# Substitutions in a minibinder against a gammaproteobacterial DUF4189 domain-containing protein

Target sequence: MLFLGLPPVAGAEGRCPPGQYPIGGQGVGGCAPIPGGDAGSGQTGPIQTGRWNKTWGAIAMASNGDVGVSVGKVRKADASNEALANCSQHGASDCKVTQTYKNQCVALVSPRTSAFGGSTFGRAESVSAATSLAMGLCTKRGSEGCKVIYSACSEPEFQSF

Starting minibinder, 63 residues: MSEEELYEEFIEFMKKNKYEPDGPLLPKKMFKFYKELVKKGDGEIAYIKDNPDSPYVSFYIIV

This is the structural model for those sequences.
Amino acid sequence: MLFLGLPPVAGAEGRCPPGQYPIGGQGVGGCAPIPGGDAGSGQTGPIQTGRWNKTWGAIAMASNGDVGVSVGKVRKADASNEALANCSQHGASDCKVTQTYKNQCVALVSPRTSAFGGSTFGRAESVSAATSLAMGLCTKRGSEGCKVIYSACSEPEFQSF
Amino acid sequence: MSEEELYEEFIEFMKKNKYEPDGPLLPKKMFKFYKELVKKGDGEIAYIKDNPDSPYVSFYIIV
Repeated sequence: MLFLGLPPVAGAEGRCPPGQYPIGGQGVGGCAPIPGGDAGSGQTGPIQTGRWNKTWGAIAMASNGDVGVSVGKVRKADASNEALANCSQHGASDCKVTQTYKNQCVALVSPRTSAFGGSTFGRAESVSAATSLAMGLCTKRGSEGCKVIYSACSEPEFQSF
Repeated sequence: MSEEELYEEFIEFMKKNKYEPDGPLLPKKMFKFYKELVKKGDGEIAYIKDNPDSPYVSFYIIV
């Protein structure tokens, strides 16, 4: 077997021996026994009926107040790039990603002025909870005119077999 | 069985498997799936495979 040290393909999952399934992090190569996956006629153990795609969202902001957003992207980089593109489409040249988030809801709150800091973010299982967190951060530090300017959820997506 | 009792069963299943969801929306979606599975009698969730570096969470069912 020749192993040439080629760059890995991004997003690829590791392989496991028969009767085992992948566990752990990317490239770790962890495997665990499949319950009921013993060799034998007609029994294959538990079957995979589907999977949940983890999804990323991102928020990009420019100094002129332009905001670009994305949700529902399988890859973090795709979420970031779309948010940047959306932020820039009205001509801003200084867009940067200020937040990325996965499988959750967010709220972005901005004060009228940034004397005590700029925008605040909340992350939670609902828009209302995320909003309360972001608003609380903005008001507790003394900012005035705190206003929700964006909220969304990046929801996991089911993919059936 | 009530929805509250079913949710408690689901939570105990996750604890027994030491599954820590990747973001708070995943357990909500999986519970919705679990409810439909139990309602239809199409099987039971055997385990959940969550690789932190993978873009996916897989679940396996005993029919």

In the starting complex, the binder's second strand paired with the target strand running from I47 to N53. Its second helix lay against target W52, P156 and F158, with binder L25 tucked between target N103–C105 and E155–P156. Binder D22 formed salt bridges with target K54 and K102, and binder D50 with K54.

All structures and outcomes here were computed, and none was confirmed by experiment. Each variant was made from, and compared with, the best design so far, the incumbent.

## L25E

L25E ranked worse than the starting design. The leucine had nestled among target N103, Q104, C105, E125, E155 and P156, whereas the variant could not be placed reliably. A carboxylate would probably be costly to bury beside those glutamates.

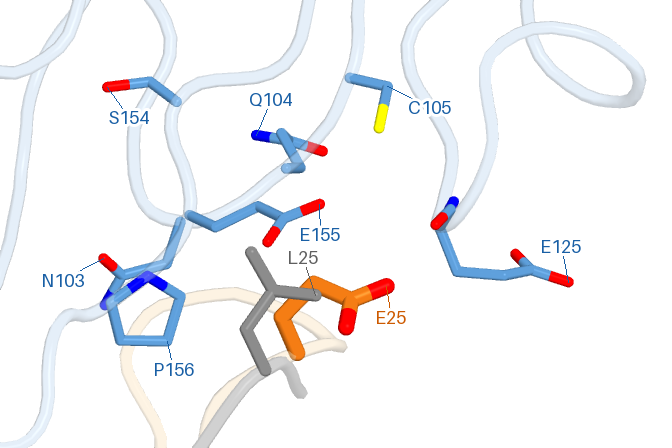
L25E near target N103, Q104, E125 and E155, with the old side chain gray, the new one orange and target residues blue. The close-ups each come from a single predicted structure, whose polar contacts are dashed; the text goes by what most predictions agree on, which may be fewer bonds.

## K29M and G43H

With K29M and G43H, the predicted effect was large and positive, and both were carried forward. Methionine gave up the lysine's salt bridge to target E155 but kept touching W52 and P156, while binder F33 and V57 gained packing against W52. Position 43 made no lasting target contact either way. A better nonpolar cluster around the tryptophan is a plausible explanation, though neither substitution was tested alone.

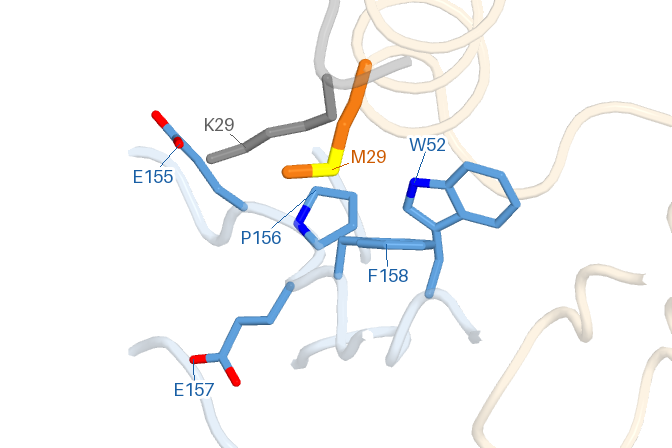
K29M beside target W52, E155 and P156.

## M30D and P52D

M30D with P52D was far inferior by the score. Binder M30 had rested on target W52, while binder P52 only grazed target K54. No dependable binding mode emerged, perhaps because a charge had entered the cluster around the tryptophan.

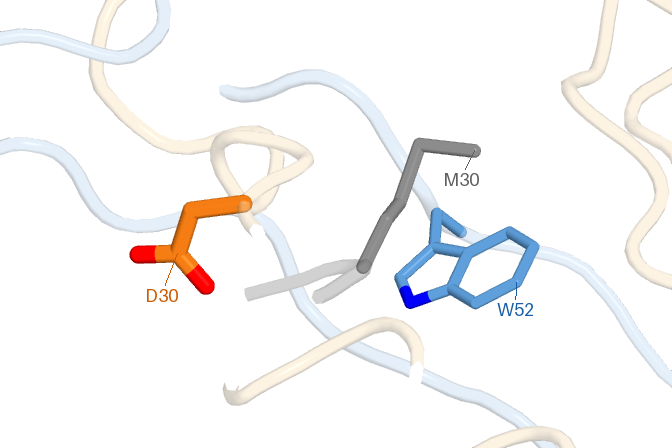
M30D and target W52, with the variant superposed on the earlier pose.

## K18S, I45E and P52D

Together, K18S, I45E and P52D ranked better and gave the new incumbent. Binder S18 brushed target G25–G27, binder E45 and D52 had no stable partners across the interface, and binder F33 gained contact with target T49 and G50. Credit cannot be assigned, but the tolerance of P52D here points to M30D as the previous variant's problem.

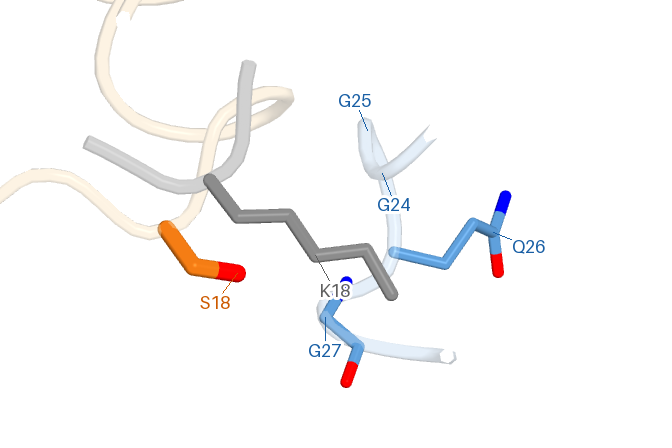
K18S near target G24, G25, Q26 and G27.

## E9L

The E9L variant was predicted to bind more tightly and became the incumbent. Neither side chain at this first-helix position engaged the target, and binder I62 lost contact with target P35, so the contacts do not explain the gain.

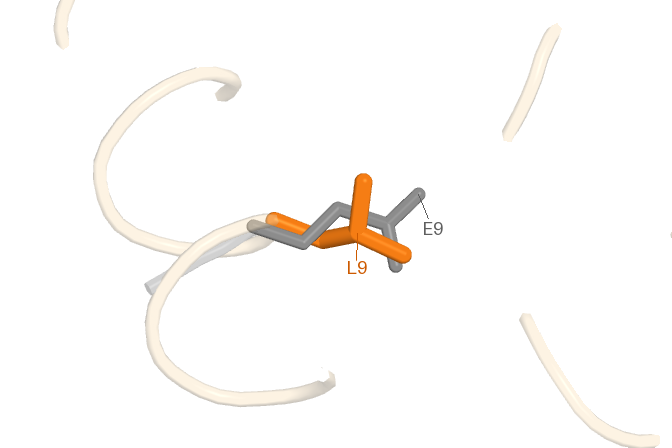
E9L in superposed binders, with no target residue close enough to draw.

## L26V, M30I and Y56W

L26V, M30I and Y56W had a strongly negative predicted effect. In the second helix, valine kept target W52 and N103 but lost K54 and P156, while I30 still met W52. On the binder strand, W56 extended its reach to target W52, E157 and Q159. That added surface may have been outweighed by poorer packing from the β-branched helix residues.

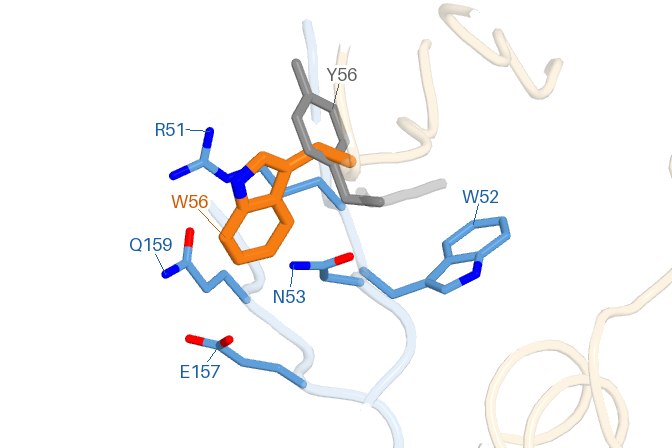
Y56W in superposed binders, near target R51, N53, E157 and Q159.

## P24Y, I61F and V63M

The combination of P24Y, I61F and V63M ranked far worse. Binder Y24 added contacts with target R123 and A124, while F61 and M63 retained their predecessors' partners. The binder shifted, however, and its F33 left target T49 and G50, suggesting that the bulkier side chains disturbed the overall fit.

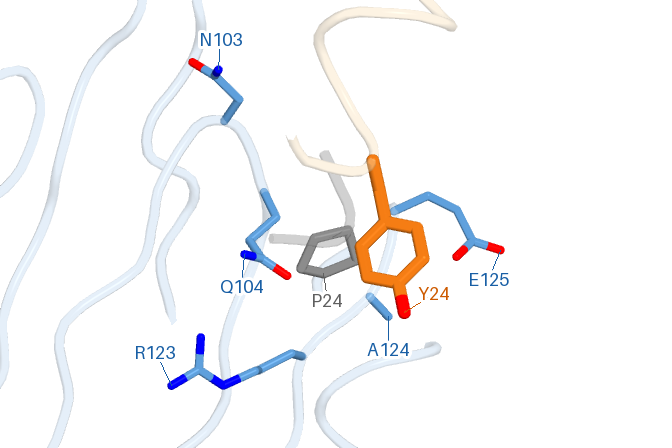
P24Y beside target Q104, R123, A124 and E125.

## G23S, Y56R and V63I

By the score, G23S, Y56R and V63I made a much inferior variant, and its placement was uncertain. Binder Y56 had lain against target R51 and N53, where arginine might be repelled. Replacing G23 could also have strained the loop before the second helix. Binder V63 had touched target I47.

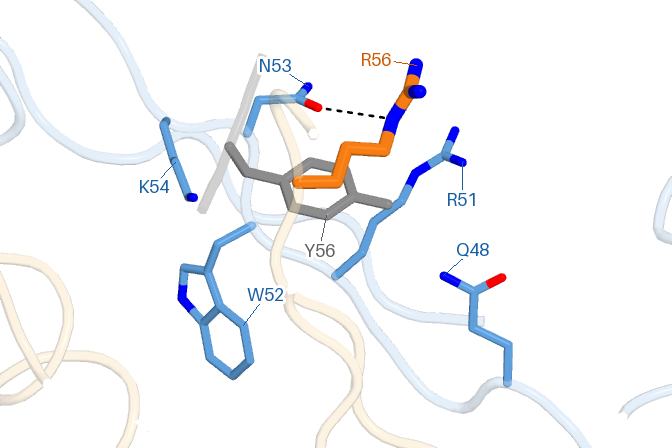
Y56R near target R51, N53 and K54.

## M29V

M29V was predicted to bind much more weakly. Valine still touched target W52 and P156, although binder Y56 lost target N53. Probably the short, branched side chain filled this space less well than methionine and suited the helix less.

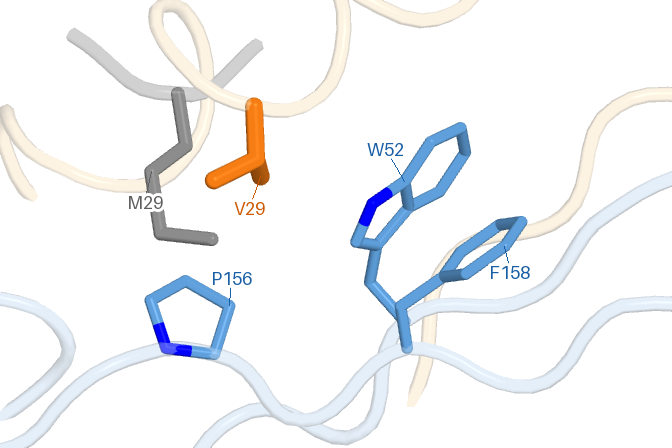
M29V beside target W52, P156 and F158.

## L25Y, L37V and E45D

L25Y, L37V and E45D ranked far worse than the incumbent. Tyrosine reached target C153 and S154 but lost E125. Binder V37 gave up a glancing contact with target T49, and position 45 stayed off the interface. A large polar ring may fit the leucine pocket poorly, though its effect was not isolated.

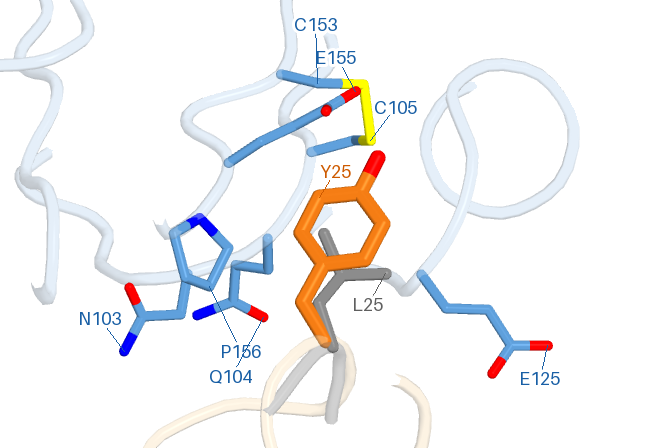
L25Y in superposed binders, among target N103, E125, C153 and P156.

## F59H

For F59H, the predicted effect was strongly negative. Histidine preserved the strand pairing and added hydrogen bonds to target T49, but no longer contacted W52; binder F33 also lost target T49 and G50. Polar bonds apparently could not replace nonpolar packing here.

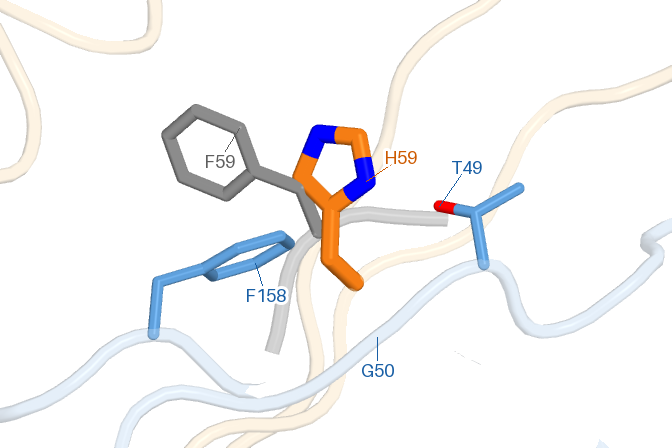
F59H in superposed binders, near target T49, G50 and F158.

## F33Y

F33Y proved far inferior by the score. This helix residue now hydrogen-bonded to target T49 and kept W52 and F158, but lost G50. The hydroxyl probably cost more in crowding or desolvation than its bonds returned.

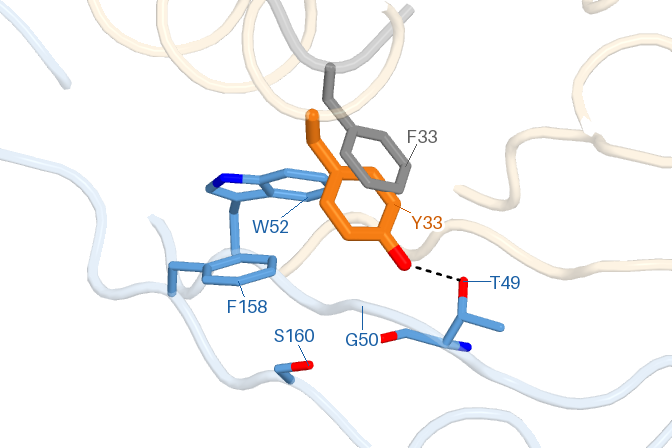
F33Y beside target T49, G50, W52 and F158.

## F59Y

Much weaker binding was predicted for F59Y. Tyrosine kept the backbone pairing and lay against target T49 and W52, yet binder F33 came away from T49 and G50, as it had with histidine at 59. This suggests that binder positions 33 and 59 pack as a unit.

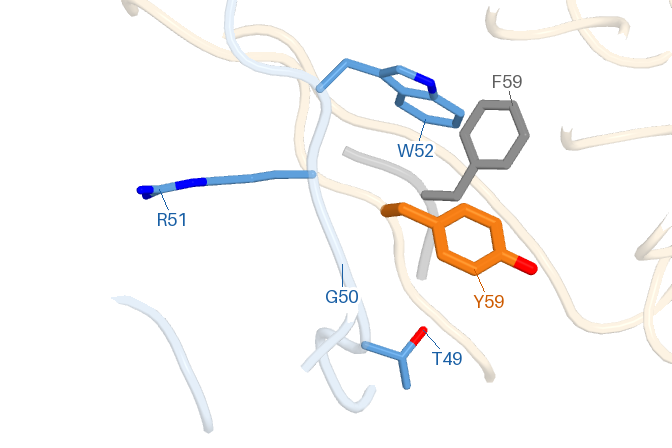
F59Y in superposed binders, along target T49–W52.

## P24I and V63A

P24I with V63A ranked far worse, and no reliable complex was obtained. The proline had touched target Q104 and E125, and the valine I47. Losing a helix-initiating proline, trimming the terminal contact, or both could be responsible.

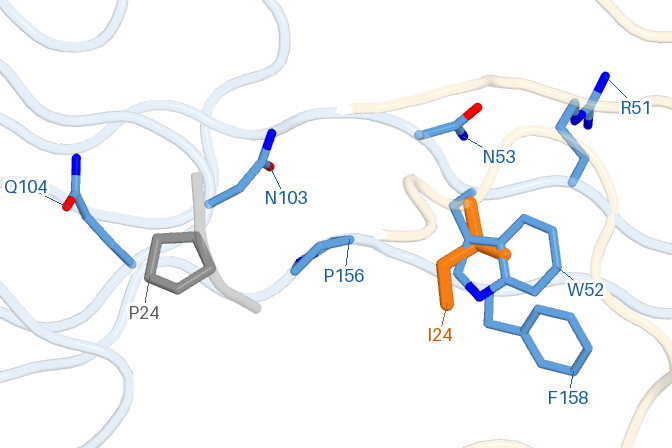
P24I superposed on the earlier pose, with target W52, N103, Q104 and P156.

## L25F

On its own, L25F had a negative predicted effect. Phenylalanine retained all of leucine's partners and added target C153 and S154. Touching more residues did not help, possibly because the ring crowded a pocket that leucine already filled.

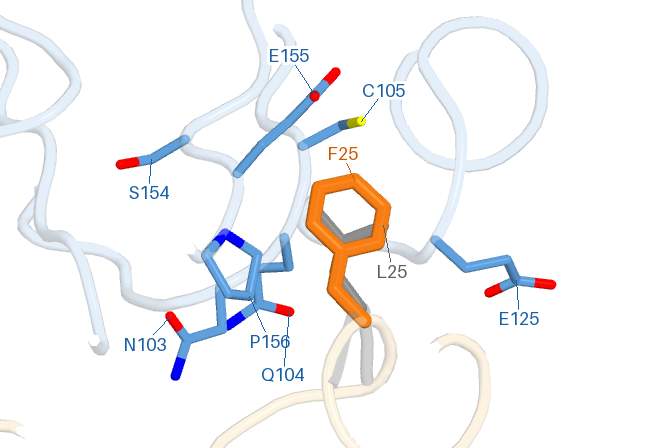
L25F among target N103, C105, S154 and P156.

## L25F and F59I

L25F combined with F59I ranked about level with the incumbent, which was retained. Binder F25 made the same contacts as it had alone, while I59 kept the strand pairing and lay against target T49 and W52. Isoleucine thus seemed to offset the cost of L25F, implying that position 59 need not be aromatic.

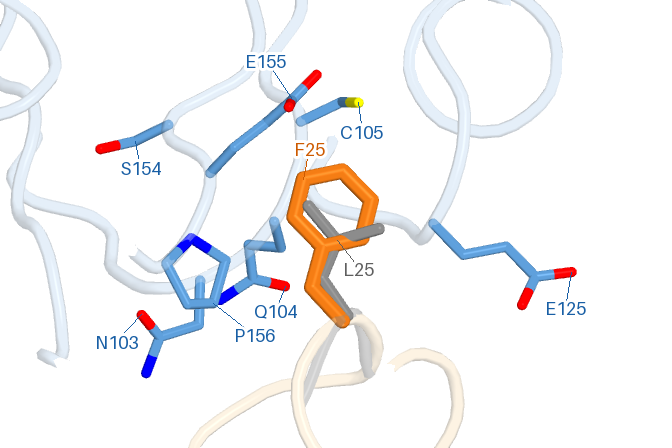
L25F in superposed binders, near target Q104, E125, E155 and P156.

## P24Q and Y56D

The variant carrying P24Q and Y56D was greatly inferior by the score. Binder D56 formed a salt bridge with target R51 but lost N53, Q24 lost target E125, and binder D22 no longer bridged to target K54. The new ion pair apparently could not cover those losses.

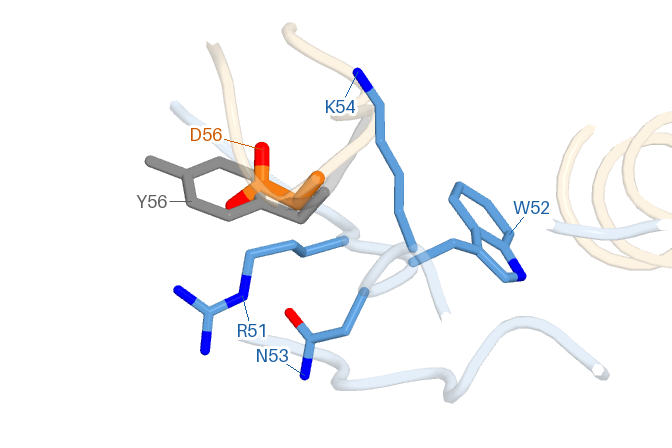
Y56D in superposed binders, along target R51–K54.

## G23E, F33W and V57I

G23E, F33W and V57I were together predicted to weaken binding greatly. Binder E23 gained a salt bridge to target K102 and I57 reached K54, but binder D22 lost its bridge to K54. Binder W33 kept target W52 and F158 while losing T49 and G50. Either the oversized ring or the rearranged charges might account for the result.

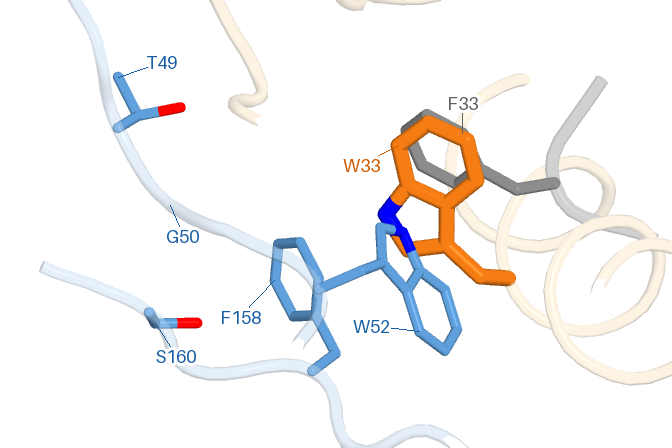
F33W beside target T49, G50, W52 and F158.

## V63I

V63I left the ranking essentially unchanged and was not adopted. Isoleucine met target I47 as valine had, so the earlier loss with G23S and Y56R probably came from one or both of those. Binder L26 lost target K54, as in several poorer variants, suggesting that this contact matters little by itself.

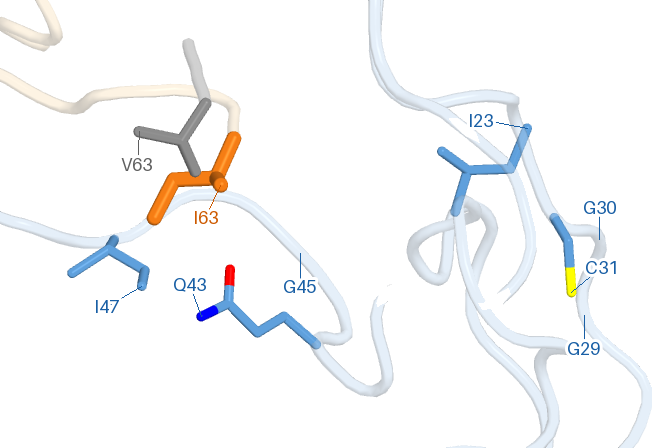
V63I near target Q43, G45 and I47.

## The final design: E9L, K18S, K29M, G43H, I45E and P52D

The best design was the incumbent established by E9L. It ranked far better than the start and had a confidently predicted interface.

Final sequence: MSEEELYELFIEFMKKNSYEPDGPLLPKMMFKFYKELVKKGDHEEAYIKDNDDSPYVSFYIIV

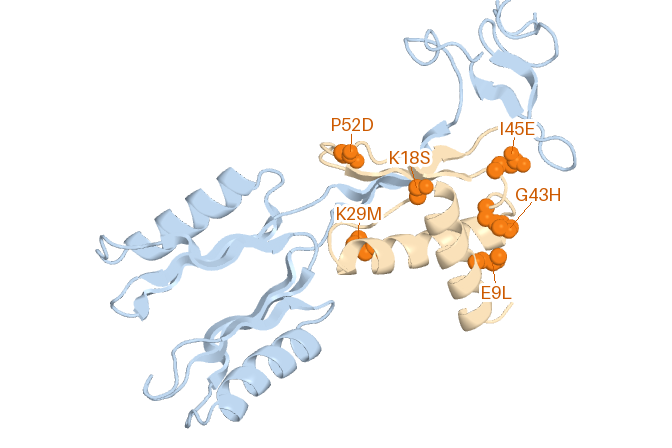
The final complex, with the target pale blue, the binder pale orange and substituted side chains as orange spheres.

The predictions favor a binder whose backbone, at positions 55, 57, 59 and 61, pairs with target I47–K54, and whose nonpolar side chains surround target W52. Binder L26, M29, M30, F33, V57 and F59 formed that cluster. Methionine was preferred to valine at 29 and phenylalanine to tyrosine at 33, while 59 accepted isoleucine, at least alongside L25F.

They also favor leucine at 25, in the pocket between target N103 and P156. Binder D22 and D50 supplied acidic partners for the target's lysines. Binder P24 and Y56 seem worth keeping, although they were only changed in combinations, and position 63 took valine or isoleucine.

The predictions argue against charges, hydroxyls or polar rings in the nonpolar contacts at binder positions 25, 30, 33 and 59, and against extra bulk at 25 and 33. New hydrogen bonds or salt bridges generally did not pay when they came at the expense of that packing.